# Reading a nanobody interface with head decoration protein D

The target is bacteriophage lambda head decoration protein D from Cetobacterium, or possibly one domain of it: MKKTEIKTKVLVAGNDITPTTYKMPCTAGEYKSGTIVEWDTSTKKMKPATAAANMFGIIVEDITVGENGMALVYVTGRFDFTECIIPTVHGESKLDYQIKGKEIGIFFAE

The starting binder is a nanobody: DVQLQASGGGSVQAGGSLRLSCVASQNISSFDFVGWYRQVPGSQRERVALIIIDLPIYAGSVEGRFTISRDNAKNSIYLQMNNLKPEDSAVYYCRAEDGGSYWGQGTQVTVSS

Residues are numbered sequentially along each chain, not by an antibody scheme. Every structure and outcome here is computed rather than measured, so the effects on binding are plausible estimates at best.

The site spans strands and a helical region. On the strands, the binder's CDR1 and CDR2 loops cover a largely hydrophobic patch formed by target Tyr22, Met24, Trp39 and Phe56, while binder Asp32 makes a salt bridge with target Lys44. The binder's framework residues Tyr37, Gln44 and Arg47 meet the helical region, around target Ile99 to Ile104. Each candidate is made from, and compared with, the best design so far, called the parent.

## CDR2 along the target's strands

What happens with proline in place of Ile53 and glutamine in place of Leu55, both in the binder's CDR2?

Predicted affinity increases greatly, and this candidate becomes the parent. Leu55 rested against target Met24, whereas Gln55 hydrogen-bonds to the backbone of target Lys23. Pro53 keeps the contact with target Trp39 but gives up Lys44. Binder Asp32 also settles against Trp39, and binder Ile52 against Met24. A new hydrogen bond and a stiffer loop may both help, but their contributions cannot be separated here.

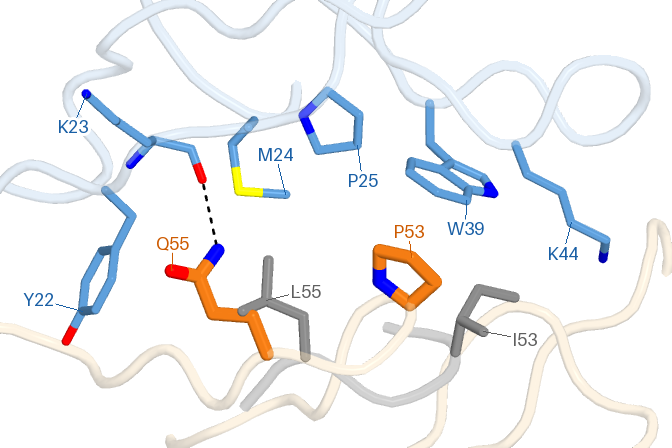
Proline in place of Ile53 and glutamine in place of Leu55, with old side chains gray, new ones orange and target residues, including Lys23, Met24 and Trp39, blue. Here and below, any dashes link polar atoms that lie close in one sampled model; only those that persist from model to model count as bonds in the text.

How does aspartate in place of Tyr58, further along CDR2, fare?

It is predicted to weaken binding sharply. Tyr58 made a backbone hydrogen bond to target Tyr22, but Asp58 has no lasting contact. The pose shifts, separating binder Arg47 and Ile52 from target Phe56. The aromatic side chain may help hold this stretch of backbone in position.

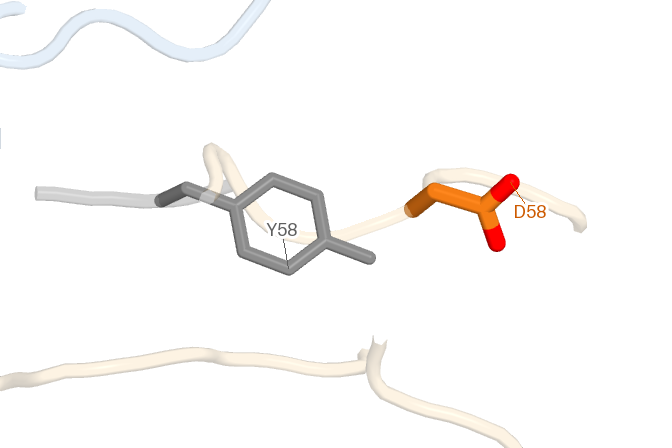
Aspartate in place of Tyr58, with the old binder laid onto the new pose and no target residue close enough to draw.

What about valine in place of Gln55?

Predicted binding is reduced. The hydrogen bond to the backbone of target Lys23 disappears, and valine only grazes Lys23 and Met24. This single mutation suggests that glutamine's reach and polar amide are useful here.

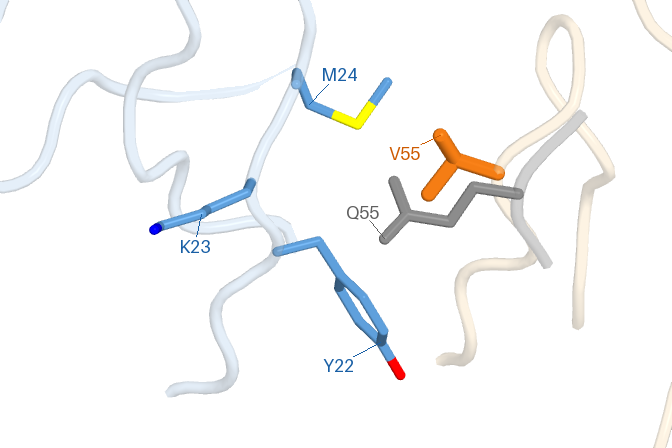
Valine in place of Gln55, beside target Tyr22, Lys23 and Met24.

What follows from methionine in place of both Gln55 and Ile57 in CDR2?

Predicted affinity decreases greatly. Met55 trades the hydrogen bond for nonpolar contact with target Met24. Met57 keeps isoleucine's partners, target Tyr22 and Phe56, and adds Val75. Elsewhere, binder Phe33 leaves target Trp39, and framework contacts with target Ile99 and Glu103 are lost. The added hydrophobic contact apparently does not cover these costs, though either mutation could be responsible.

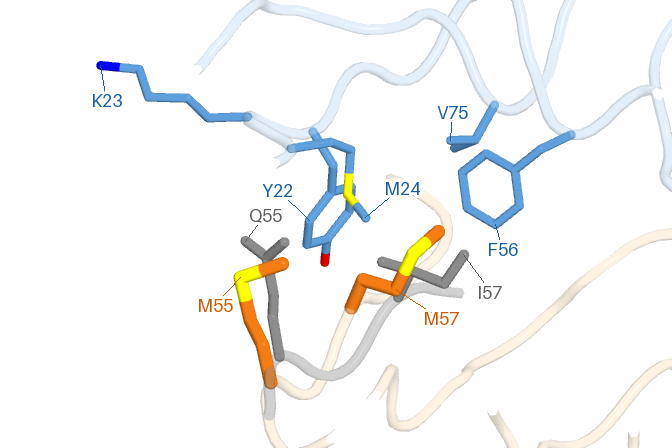
Methionine in place of Gln55 and Ile57, with target Tyr22, Met24, Phe56 and Val75.

How does CDR2 respond to glycine in place of Pro53 and leucine in place of Pro56?

The pair is predicted to weaken binding. Gly53 retains little of proline's contact with target Trp39, while position 56 only brushes target Tyr22 before and after. The salt bridge from binder Asp32 to target Lys44 is lost, as is binder Phe33's contact with Trp39. Removing both prolines may loosen the loop and disturb neighbouring CDR1.

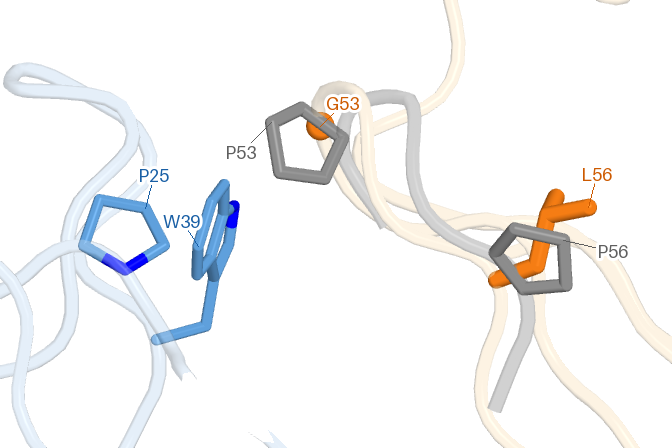
Glycine in place of Pro53 and leucine in place of Pro56, with target Pro25 and Trp39.

## Around target Trp39 and Phe56

What is the effect of glutamate in place of Asp32 in CDR1, with phenylalanine in place of Leu50 in CDR2?

Predicted binding is much reduced. Asp32 hydrogen-bonded to target Trp39 and paired with Lys44, but Glu32 keeps only the contact with target Thr41. Phe50 now lies against target Phe56, which leucine hardly reached, while binder Arg47 loses its packing there. Glutamate may be too long for the polar network, or the new ring may displace the arginine.

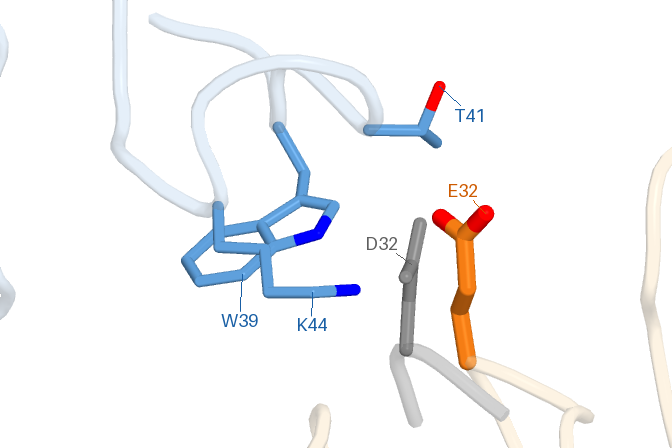
Glutamate in place of Asp32, near target Trp39, Thr41 and Lys44.

And leucine in place of Pro53, combined with glutamate in place of Gly99 in CDR3?

Predicted affinity decreases. Leu53 keeps the contact with target Trp39 and also reaches Pro25. Glu99 loses glycine's faint contact with target Thr41, and binder Arg47 no longer rests on target Phe56. Altered backbone preferences in either loop could explain the result.

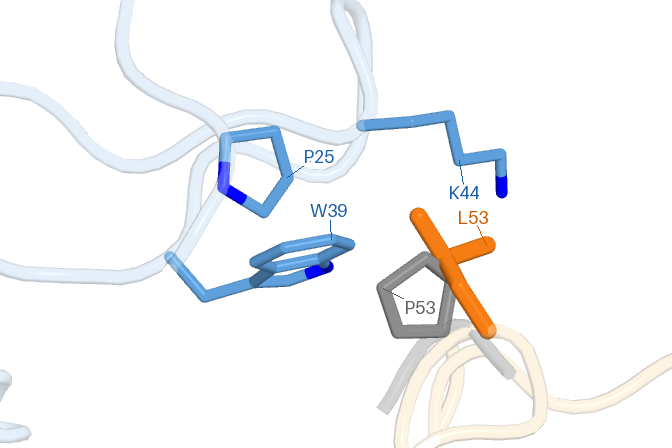
Leucine in place of Pro53, near target Pro25, Trp39 and Lys44.

What does lysine in place of Leu50 do?

It is predicted to weaken binding greatly. Both side chains only skim target Phe56, but binder Arg47 loses its packing and hydrogen bond to that residue, and binder Ile52 parts from target Trp39. A charge beside this hydrophobic patch probably unsettles its neighbours.

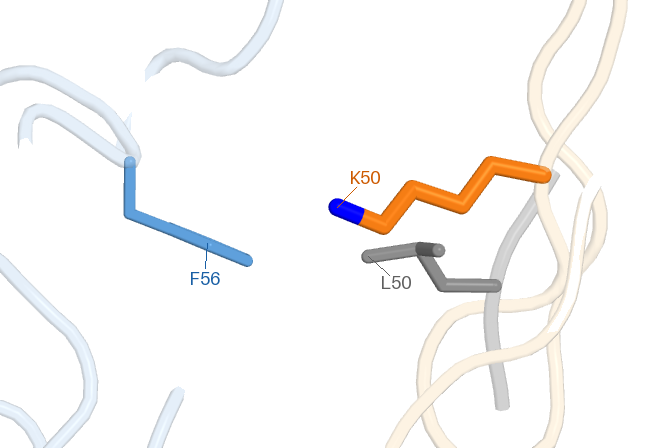
Lysine in place of Leu50, beside target Phe56.

How does the candidate with glutamate in place of Ile52, in CDR2, compare?

Predicted affinity decreases steeply. Ile52 sat among target Met24, Trp39 and Phe56. The candidate cannot be placed reliably on the target, so its contacts are unknown, but burying a carboxylate among those nonpolar groups would likely be costly.

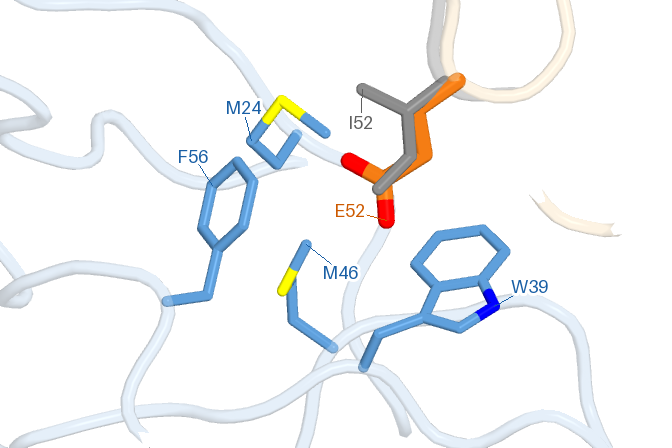
Glutamate in place of Ile52, laid onto the parent's pose, with target Met24, Trp39, Met46 and Phe56.

What comes of phenylalanine in place of Ile57?

Predicted binding is strongly reduced. Isoleucine bridged target Tyr22 and Phe56, whereas the ring meets only Tyr22. Framework contacts with target Ile99 and Lys102 go too, along with binder Arg47's backbone hydrogen bond to target Glu103. The bulkier side chain may change how the whole nanobody sits.

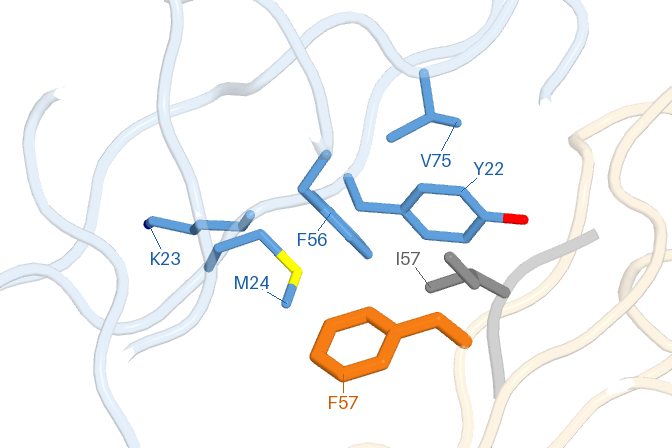
Phenylalanine in place of Ile57, with target Tyr22, Phe56 and Val75.

What if the binder has methionine in place of Leu50 and leucine in place of Ile52?

Predicted affinity decreases greatly. Position 50 stays at the fringe of target Phe56, and Leu52 keeps target Trp39 and Phe56 but loses Met24. Shape seems to matter even among similar hydrophobic residues, although neither mutation can be blamed alone.

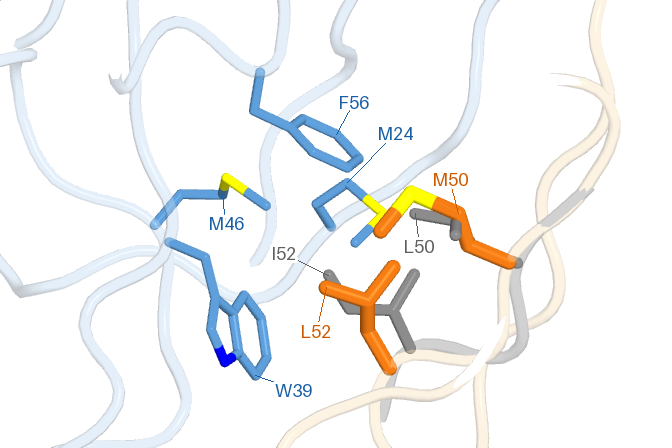
Methionine in place of Leu50 and leucine in place of Ile52, with target Met24, Trp39 and Phe56.

## Beside target Tyr22

What happens with threonine in place of Pro56?

This mutation is predicted to weaken binding sharply. Neither residue makes more than glancing contact with target Tyr22, yet binder Ile52 leaves target Phe56, and binder Tyr37 and Gln44 lose contacts with the helical region. Proline's role is probably to shape CDR2.

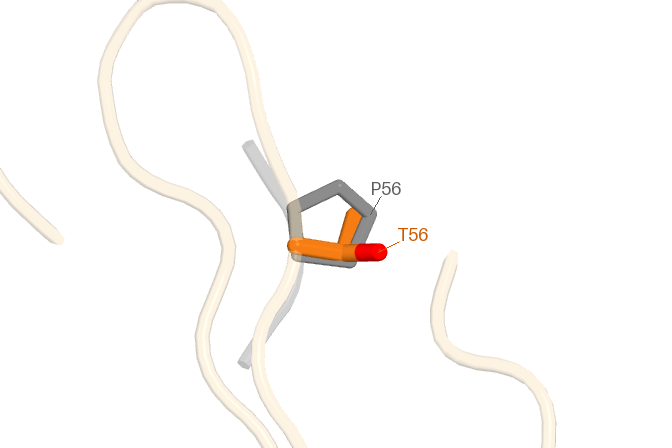
Threonine in place of Pro56, with no target residue close enough to draw.

And with valine in place of Ile57?

Predicted binding is greatly reduced. No dependable pose emerges, so there are no new contacts to read. Valine is one carbon shorter and may fail to span target Tyr22 and Phe56 as isoleucine does.

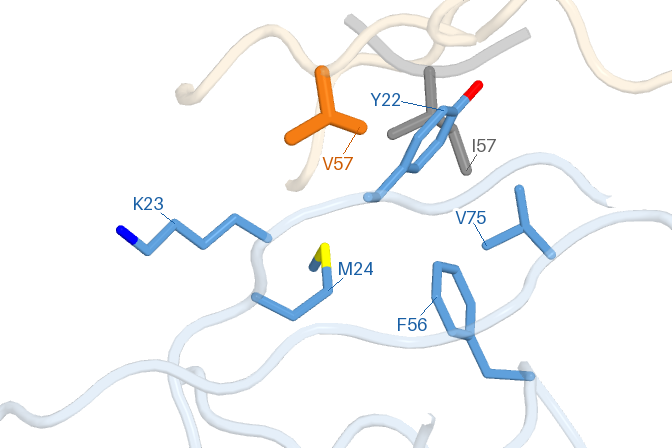
Valine in place of Ile57, with target Tyr22, Phe56 and Val75.

## CDR3 and the hydrophobic patch

How does asparagine in place of Gly100, in the binder's CDR3, fare?

Predicted binding is improved, and the mutation is carried into the new parent. Neither residue has a stable contact with the target, so the contacts do not explain the gain.

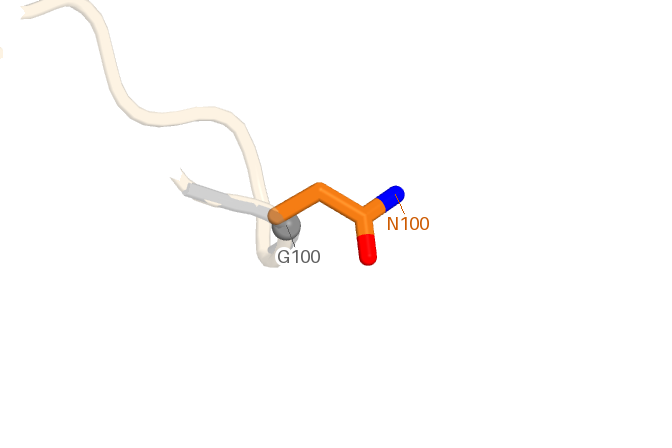
Asparagine in place of Gly100, with no target residue near enough to show.

What is the effect of phenylalanine in place of Ile52?

Predicted affinity increases, and this candidate becomes the parent. Phe52 keeps target Met24, Trp39 and Phe56 and extends to Met46. Binder Tyr58 now leans on target Tyr22, although binder Pro53 leaves target Trp39. The ring plausibly fills this aromatic, methionine-lined patch more completely.

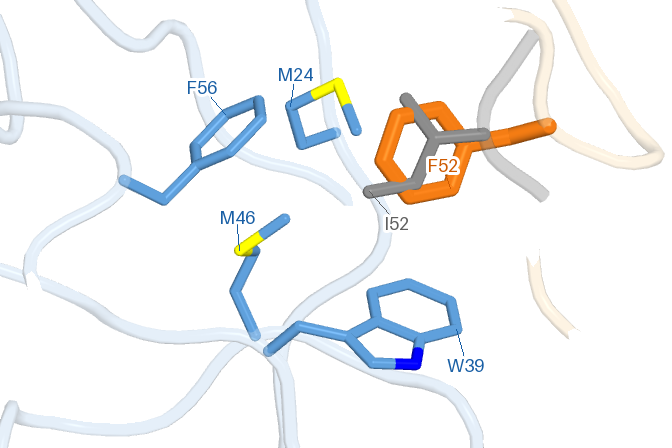
Phenylalanine in place of Ile52, among target Met24, Trp39, Met46 and Phe56.

What about isoleucine in place of Asp98, in CDR3?

Predicted affinity decreases sharply. Asp98 only brushed target Thr41, and Ile98 finds no steady partner. Binder Asp32, however, loses its hydrogen bond and packing with target Trp39, suggesting that Asp98 indirectly supports CDR1.

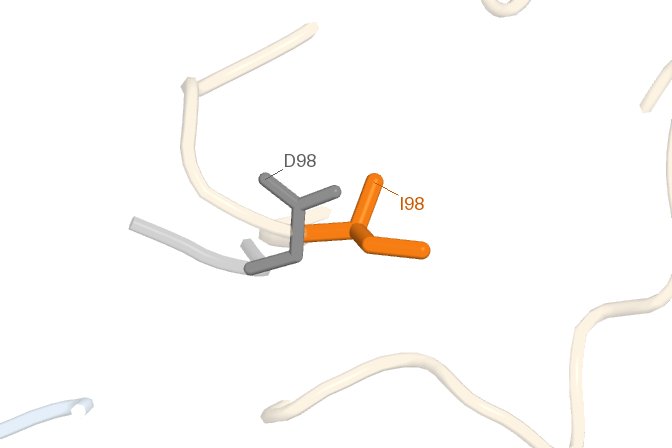
Isoleucine in place of Asp98, with no target residue close enough to draw.

What does tryptophan in place of Phe52 do?

It is predicted to weaken binding greatly. Trp52 meets the same target residues as phenylalanine, and binder Pro53 regains target Trp39. But binder Phe33 loses Trp39, and binder Arg47 loses its hydrogen bond to the backbone of target Ile104. The larger ring may overfill the space and nudge other contacts apart.

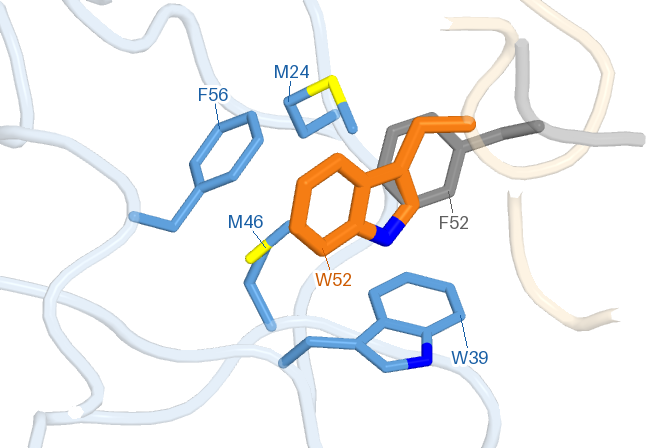
Tryptophan in place of Phe52, among target Met24, Trp39, Met46 and Phe56.

## The whole interface

The best design carries Phe52, Pro53, Gln55 and Asn100, and its predicted binding is greatly improved over the start: DVQLQASGGGSVQAGGSLRLSCVASQNISSFDFVGWYRQVPGSQRERVALIFPDQPIYAGSVEGRFTISRDNAKNSIYLQMNNLKPEDSAVYYCRAEDGNSYWGQGTQVTVSS

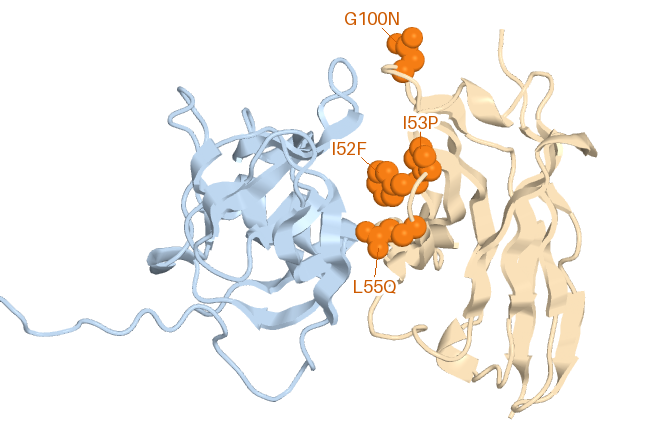
The final complex, with the target pale blue, the binder pale orange and side chains that differ from the start as orange spheres.

The predictions favor a closely fitted hydrophobic centre. Binder position 52 does best with phenylalanine against target Met24, Trp39, Met46 and Phe56, and position 57 with isoleucine between target Tyr22 and Phe56. Binder Phe33 and Tyr58 add aromatic contacts with target Trp39 and Tyr22, respectively.

Around that centre, they favor polar groups of suitable reach: binder Asp32 for target Trp39, Thr41 and Lys44, and binder Gln55 for the backbone of target Lys23. The binder's framework takes part too, though it is not mutated here. Its Arg47 and Gln44 hydrogen-bond to the target's backbone, while its Tyr37 and Arg45 engage target Glu103.

The predictions also favor keeping binder Leu50, Pro56, Asp98 and Asn100 despite their scant direct contact, and probably Pro53, which is never tested alone. They disfavor lysine at 50, glutamate or tryptophan at 52, a larger or smaller side chain at 57, aspartate at 58, and nonpolar replacements for Gln55.